A lone tryptophan sits on one of the strands of our target, a DUF493 domain-containing protein from Candidatus Brocadiales. The binder is a nanobody (VHH) of 120 residues. Each variant adds a mutation to the parent sequence, meaning the best design so far, and is judged against it. All the structures and binding outcomes here are computed predictions, and none has been measured.

Target sequence: MIEKRDNEETGVDYPCEWVYKVIGHDKKSVHNAVAGIIQDSDYDIKDSNTSKTGKYVSFNITVLVGDETYRNKIYLAFKEHSDIKFVF

Starting nanobody: QVQLQESGGGLVQPGGSLRLSCAASGSISNILGMGWYRQAPGKQREQVATITFDGDTLYADSVKGRFTISRDNAKNTVYLQMNSLKPEDTAVYYCNAVKQKPRGYQEDSWGQGTQVTVSS

In silico complex, binder last:
């Protein structure tokens, strides 16, 4: 039931747009982390179902990924970044 | 589509406990994570507890140490054990699932909600 889909099972065709949902403490720190990780590569960042009264904020990050290796590298970079508390 | 069915809400006194359940059905493959959000009257919906495919959990600071999220993949169910309940925990609790879709999209699905009321 709760499982990560990989491209071998799904038949994902690259290049493609891939969406990560990231959660952090505040907008500025998350935006800076995303910019640092993806740098000048194409991406889009939009608010997700965040609560302003909750401690965390959530964003959907759309990244153009050329292959599964890059897709997974971005996932791990988000997961390891101190300003990103959670990533899907 | 993923269908989510919450249960376990109710009326409880301060200091009491409740266990919420969220059973997932339908197209439940490739769920990356599930969690609980809550919304009190006049407030925005807030994240409470989330669990991912690799077992990571995230709790709101207001519930850390009191609430525990867990999963049973064989039953397609996630649970929220809520202990030491306080009046400020009163809200409608919604189950959420995040599903990986083809072409890299993520899709949120939501349950109907279950009321939790903490009152003496």
């Amino acid at each position: 039931m709760i499982e990560k889909r990989d491209n071998e099972e799904t038949g994902v065709d690259y290049p493609c747009e891939w969406v990560y949902k990231v959660i952090g403490h505040d907008k500025k720190s998350v935006h800076n982390a995303v910019a640092g990780i993806i740098q000048d590569s194409d991406y889009d960042i939009k608010d997700s179902n965040t609560s302003k009264t909750g401690k965390y904020v959530s964003f959907n990050i759309t990244v153009l990924v050329g292959d599964e290796t890059y897709r997974n590298k971005i996932y791990l970079a988000f997961k390891e970044h101190s300003d990103i508390k959670f990533v899907f | 589509q993923v269908q989510l069915q919450e249960s376990g809400g109710g009326l409880v006194q301060p200091g009491g406990s409740l266990r919420l359940s969220c059973a997932a059905s339908g197209s439940i493959s490739n769920i990356l994570g599930m969690g609980w959000y809550r919304q009190a009257p006049g407030k925005q919906r807030e994240q409470v507890a989330t669990i991912t495919f690799d077992g990571d959990t995230l709790y709101a600071d207001s519930v850390k140490g009191r609430f525990t999220i867990s999963r049973d993949n064989a039953k397609n169910t996630v649970y929220l054990q809520m202990n030491s309940l306080k009046p400020e925990d009163t809200a409608v609790y919604y189950c959420n699932a995040v599903k990986q879709k083809p072409r890299g999209y993520q899709e949120d699905s939501w349950g109907q909600g279950t009321q939790v009321t903490v009152s003496s």

Residues are numbered sequentially along each chain, without an antibody numbering scheme.

We begin with T57M, which puts a long, flexible methionine in the binder's CDR2. The starting nanobody cannot be placed on the target with confidence, so Thr57 has no contacts to go by. The T57M variant is predicted to bring neither gain nor loss, and the parent sequence stands. Met57 only grazes target Phe86, probably too lightly for its nonpolar surface to count.

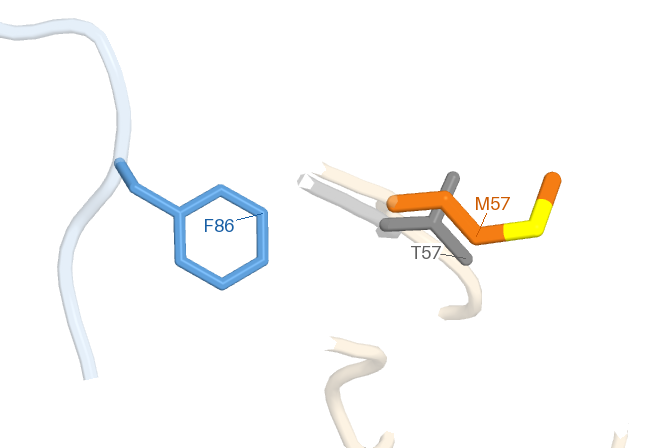
T57M beside target Phe86, with the old side chain in gray, the new one in orange and the target in blue. These views use one predicted model apiece and draw its polar contacts as dashes; the text goes by what most predictions agree on, which may be fewer bonds.

D54Q replaces an acidic CDR2 residue, also without a reliable placement, with a longer, neutral amide. According to the prediction, D54Q makes the binder worse at holding the target, so Asp54 stays. The variant finds no dependable pose either. The negative charge may be useful, but there are no contacts here to explain the loss.

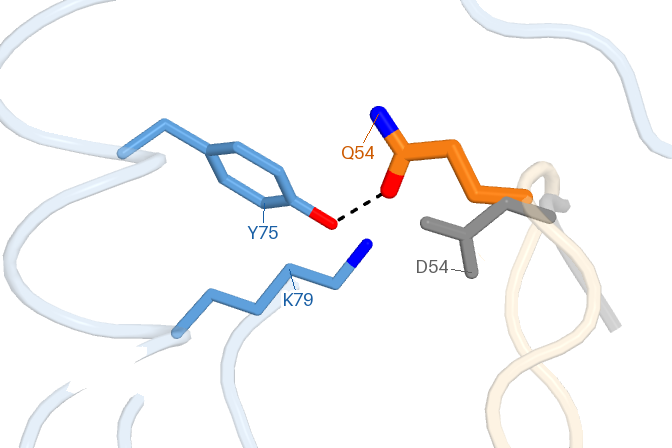
D54Q, shown with target Tyr75 and Lys79.

In CDR3, G104H adds an imidazole ring to a glycine whose partners are likewise unknown. With G104H, the binder likely ranks alongside the parent sequence, and the mutation is set aside. The modelled complex remains uncertain, so the tie says little about what this position tolerates within an interface.

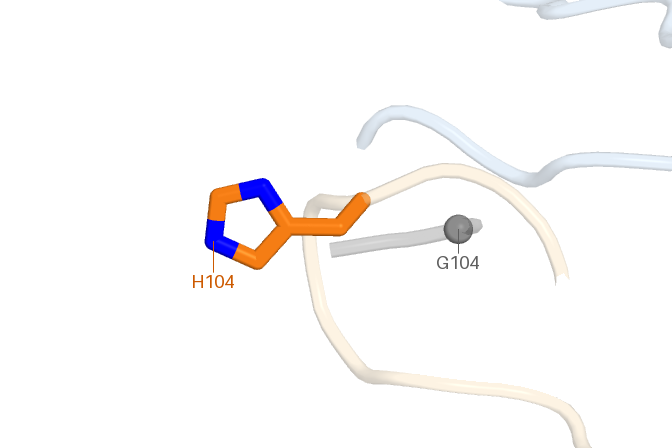
G104H, with the old binder laid onto the new pose and no target residue near enough to draw.

Q100R exchanges another CDR3 residue without defined contacts for a long, positively charged arginine. Predicted binding stays put with Q100R, and the parent sequence is unchanged. Arg100 lies against target Lys85 and hydrogen-bonds to the backbone of Lys79, Ile84 and Lys85. Arginine is a good donor for backbone carbonyls, but plausible contacts alone do not guarantee an advantage.

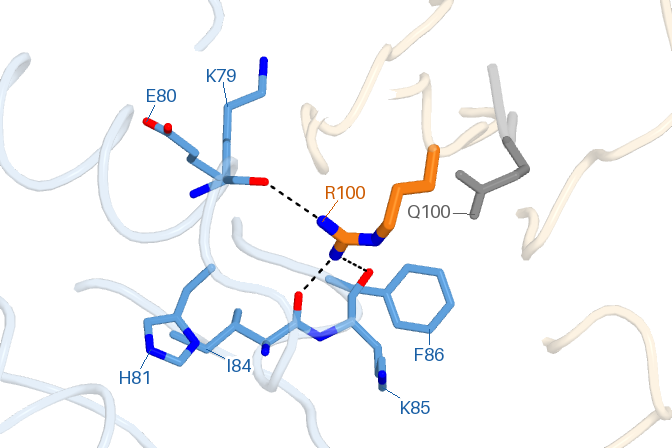
Q100R near target Lys79, Ile84 and Lys85, with the old binder laid onto the new pose.

T52S removes a methyl group from Thr52 in CDR2, which has no assignable partner in the starting design. For this binder, T52S is predicted to help binding, and the variant becomes the parent sequence. The nanobody now has a credible pose, with Ser52 resting against target Phe86, a strand residue. A smaller, unbranched side chain may let CDR2 settle closer to that ring.

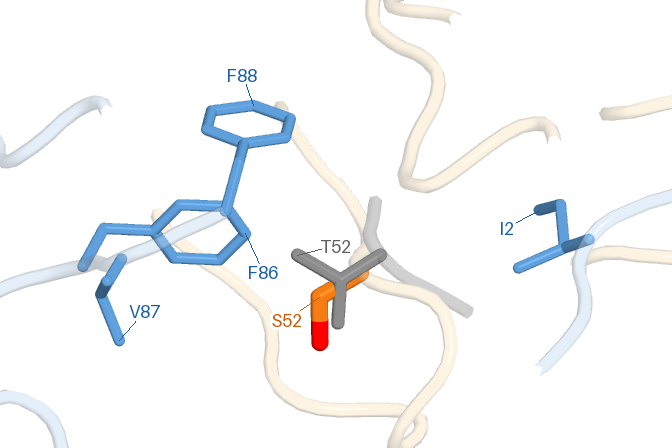
T52S with target Ile2, Phe86, Val87 and Phe88.

Q100R is now made in the Ser52 background, where the binder's Gln100 leans on the target's tryptophan, Trp18. Carrying Q100R, the nanobody is predicted to be a far stronger binder, and T52S+Q100R becomes the parent sequence. Arg100 keeps the Trp18 contact and adds a hydrogen bond to the backbone of target Val19. The wider interface shifts too: binder Tyr37, Leu58 and Val98 gain contacts with target Thr50, Lys85 and Lys21, respectively, while binder Leu32 and Phe53 leave target Arg5 and binder Tyr105 eases away from Val19.

Arginine can lie along an aromatic ring while donating hydrogen bonds, which probably anchors CDR3 to this strand. Since the same mutation is neutral alongside Thr52, its value depends on the rest of the sequence.

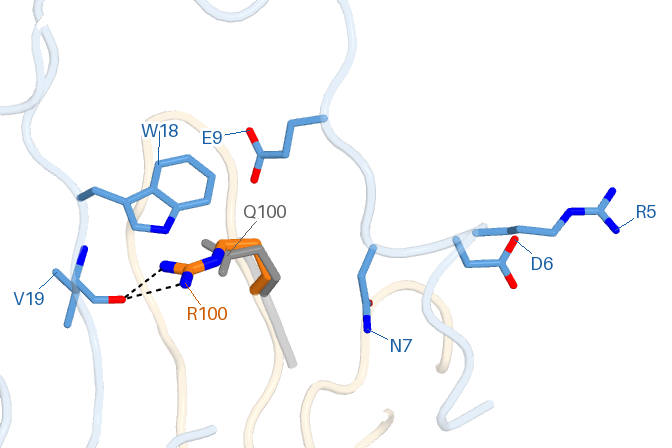
Q100R with target Arg5, Trp18, Val19 and nearby residues.

V98Y puts a large aromatic ring in CDR3, where Val98 nestles against target Lys21 and Phe88. The V98Y variant is one to drop, as it is predicted to bind worse. Tyr98 touches the same residues, but binder Tyr37 loses target Thr50 and binder Leu58 loses target Lys85. The extra bulk seems to lever other parts of the nanobody away.

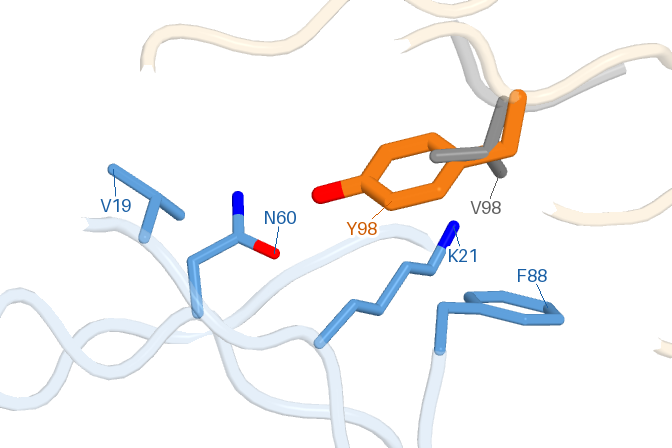
V98Y among target Val19, Lys21, Asn60 and Phe88.

G104L gives a branched, nonpolar side chain to Gly104, whose backbone now hydrogen-bonds to the backbone of target Val19. The prediction has G104L making the binder worse at holding the target, so glycine stays. Leu104 touches target Cys16 and Trp18, but the backbone bond is gone. Glycine allows close approach and unusual backbone angles, and this pairing may need either.

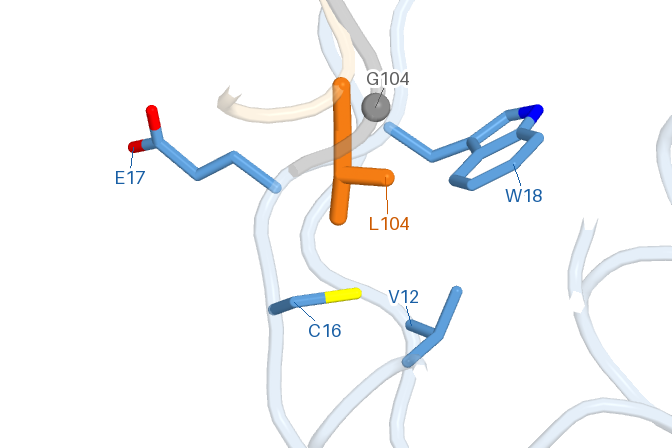
G104L with target Val12, Cys16, Glu17 and Trp18.

S52A strips the hydroxyl from the CDR2 serine that rests on target Phe86. With S52A, the binder likely ranks level with the parent sequence, which keeps Ser52. Ala52 still meets Phe86, and a hydrogen bond from binder Asp54 to target Tyr75 disappears at no evident cost. Because alanine matches serine and serine beats threonine, small size probably matters more here than the hydroxyl.

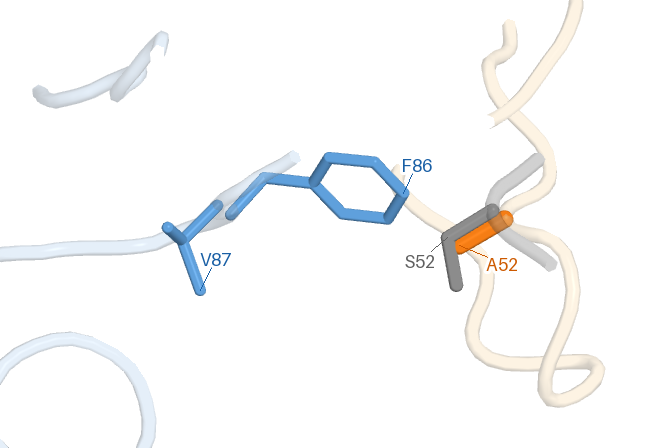
S52A beside target Phe86 and Val87.

T57L places leucine in CDR2 where Thr57 just brushes target Phe86. Computed binding holds steady with T57L, and threonine is retained. Leu57 makes the same glancing contact, as methionine does, which suggests that this position is too peripheral for a larger nonpolar group to become buried.

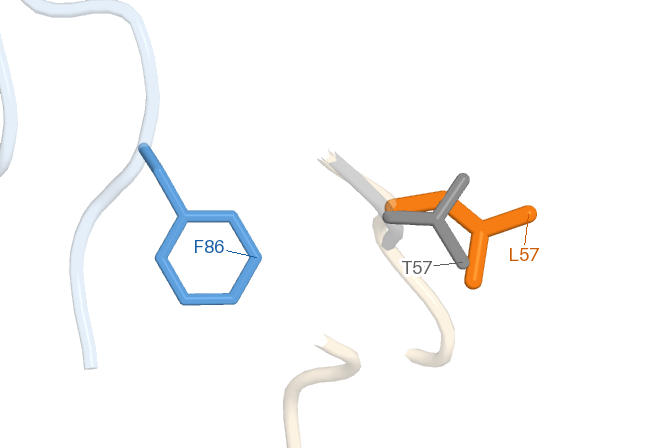
T57L beside target Phe86.

I51V shortens Ile51, a CDR2 residue at the limit of contact with target Ile2 and Phe86. For this binder, I51V is neutral in the prediction and is not carried forward. Val51 skims the same residues, so the missing carbon presumably contributes little to the interface.

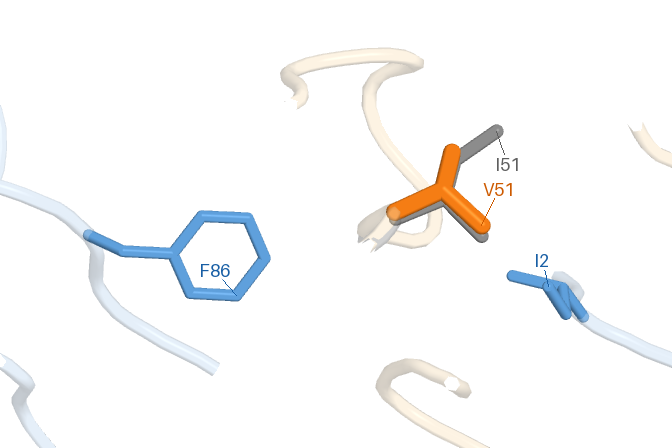
I51V with target Ile2 and Phe86.

Q106Y changes a CDR3 glutamine that touches target Val19 and hydrogen-bonds to its backbone. Carrying Q106Y, the nanobody is expected to be a stronger binder, and the parent sequence becomes T52S+Q100R+Q106Y. Tyr106 gives up the backbone bond but spreads across target Val19, Lys21 and Asn60, and hydrogen-bonds to Asn60. A broad ring with a polar tip probably suits this strand surface, where valine and the lysine's carbon chain lie beside an amide.

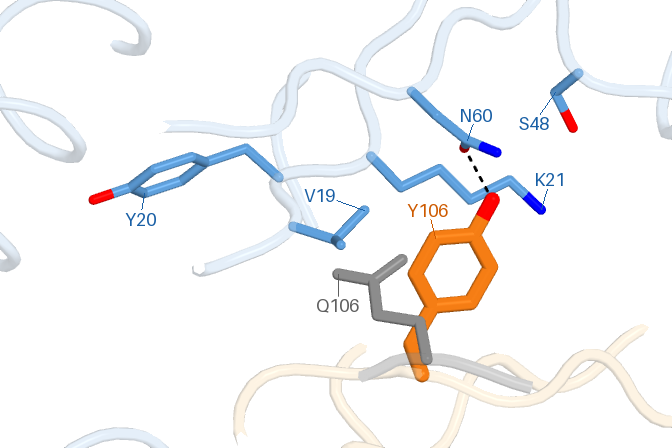
Q106Y with target Val19, Tyr20, Lys21, Ser48 and Asn60.

Next door, Y105F removes the hydroxyl from Tyr105, which scarcely reaches target Val19. The Y105F variant shows no predicted gain or loss, so tyrosine remains. Phe105 is just as loosely engaged, suggesting that the hydroxyl has little role. Elsewhere, binder Asn30 picks up target Asp6 while binder Ile31 lets go of target Ile2.

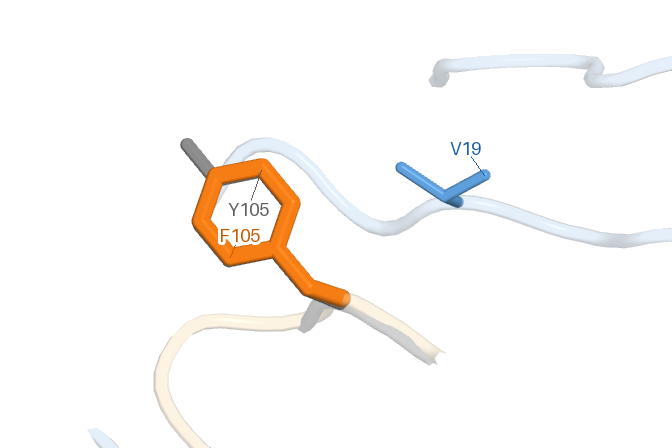
Y105F beside target Val19.

In CDR1, L32F substitutes an aromatic ring for the leucine lying against target Arg5 and Phe88. According to the prediction, L32F makes the binder far worse at holding the target, and it is discarded. Phe32 keeps Phe88 but trades Arg5 for target Lys4. Farther off, binder Gln44 loses target Lys52, binder Gly104 loses its backbone bond to target Val19, and binder Tyr106 switches its hydrogen bond from target Asn60 to the Val19 backbone. The larger, stiffer side chain appears to disturb how the whole nanobody sits.

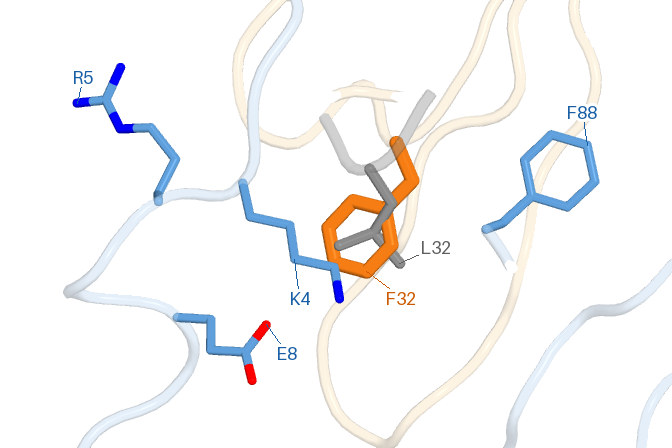
L32F among target Lys4, Arg5, Glu8 and Phe88.

V98R brings length and positive charge to the CDR3 position where valine contacts target Lys21 and Phe88. With V98R, the binder likely ranks far below the parent sequence, so Val98 stays. Arg98 retains both contacts and hydrogen-bonds to target Asn60, but its charge lies close to that of Lys21. Binder Tyr37, Phe53 and Asp56 find new contacts with target Lys21, Tyr75 and Phe86, respectively, while binder Ile28 loses target Met1 and binder Ile31 and Phe53 lose target Ile2. As with tyrosine here, size is a likely problem, now probably compounded by repulsion.

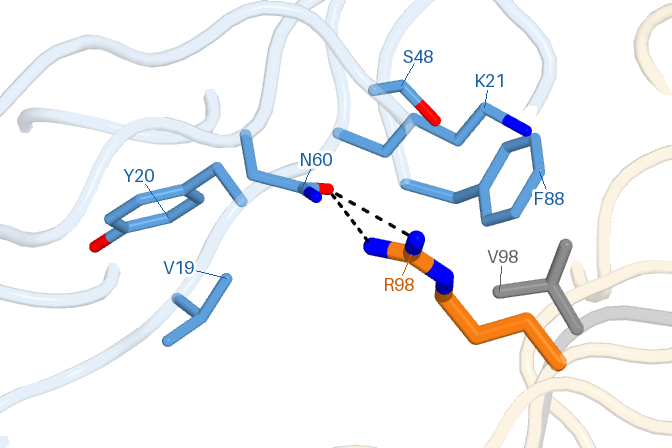
V98R with target Lys21, Asn60, Phe88 and their neighbours.

G104A adds a methyl group to the CDR3 glycine that pairs its backbone with target Val19. Predicted binding goes down sharply with G104A, and the mutation is rejected. Ala104 touches target Trp18 but, like leucine, forfeits the backbone bond. Binder Tyr106 leaves target Asn60 for Tyr20 and the Val19 backbone, and binder Phe53 gains target Tyr75. In this pose, even a methyl group seems enough to displace the loop.

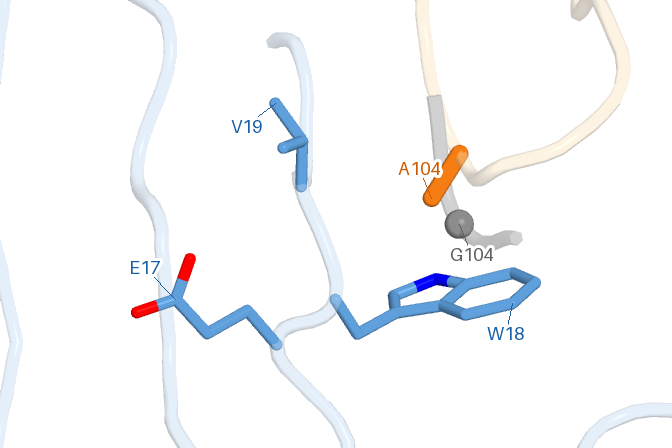
G104A with target Glu17, Trp18 and Val19.

F53Y adds a hydroxyl to the CDR2 ring that lies along target Ile2, Glu3 and Lys4. For this binder, F53Y is modelled as binding-neutral, and Phe53 is kept. Tyr53 holds on to Ile2 and Lys4, loses Glu3 and makes no new hydrogen bond to the target. The shared ring probably does the work against this loop.

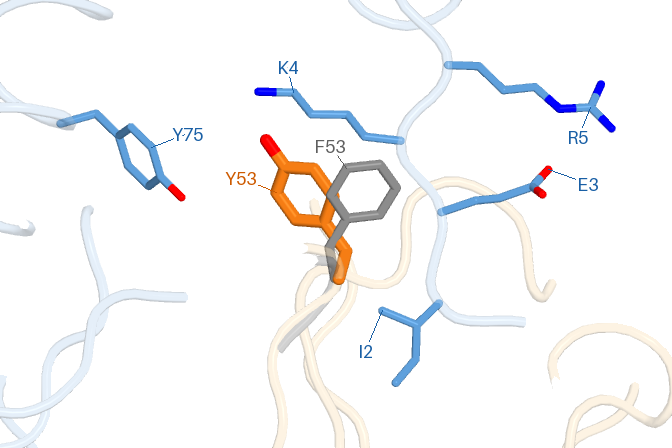
F53Y with target Ile2, Glu3, Lys4, Arg5 and Tyr75.

The best design overall is T52S+Q100R+Q106Y, which has a confidently modelled interface and is predicted to bind far better than the starting nanobody.

Final sequence: QVQLQESGGGLVQPGGSLRLSCAASGSISNILGMGWYRQAPGKQREQVATISFDGDTLYADSVKGRFTISRDNAKNTVYLQMNSLKPEDTAVYYCNAVKRKPRGYYEDSWGQGTQVTVSS

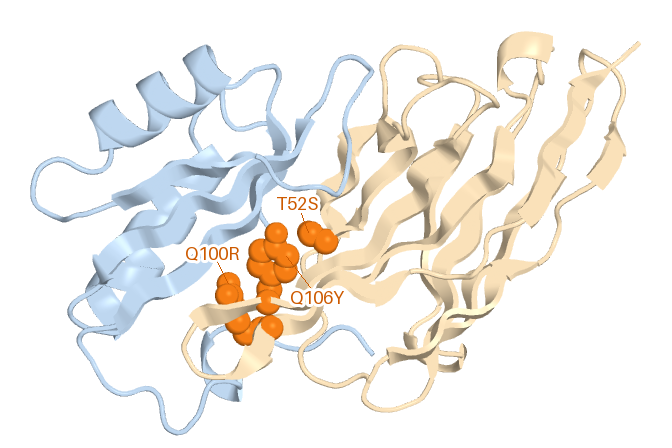
The whole final complex, with the target in pale blue, the binder in pale orange and the T52S+Q100R+Q106Y side chains as orange spheres.

Against this target, the predictions favor a CDR3 fitted closely to the strand carrying Trp18, Val19 and Lys21. That means arginine at binder position 100 to lie on Trp18 and reach the Val19 backbone, glycine at 104 to pair with that backbone, and tyrosine at 106 to cover Val19 and Lys21 while bonding to Asn60. Around target Phe86 and Phe88 they favor modest side chains: serine or alanine at binder position 52, valine at 98 and leucine at 32. Either phenylalanine or tyrosine serves at 53, against the target's N-terminal loop.

The final model also pairs acidic binder residues with target lysines: Asp54 and Asp56 with Lys79, Asp61 with Lys55, and Asp108 with Lys21. Framework residues Tyr37, Gln44, Arg45, Gln47 and Trp110 hold the target loop from Asn49 to Thr53. Of these supporting positions only 54 is tested, and there aspartate is preferred to glutamine in the starting design.

The mutations tried at the lightly engaged binder positions 51, 57 and 105 make no clear predicted difference. What the predictions advise against is extra bulk at 32 or 98, a positive charge at 98 beside target Lys21, and a side chain at 104 that costs the backbone bond to target Val19.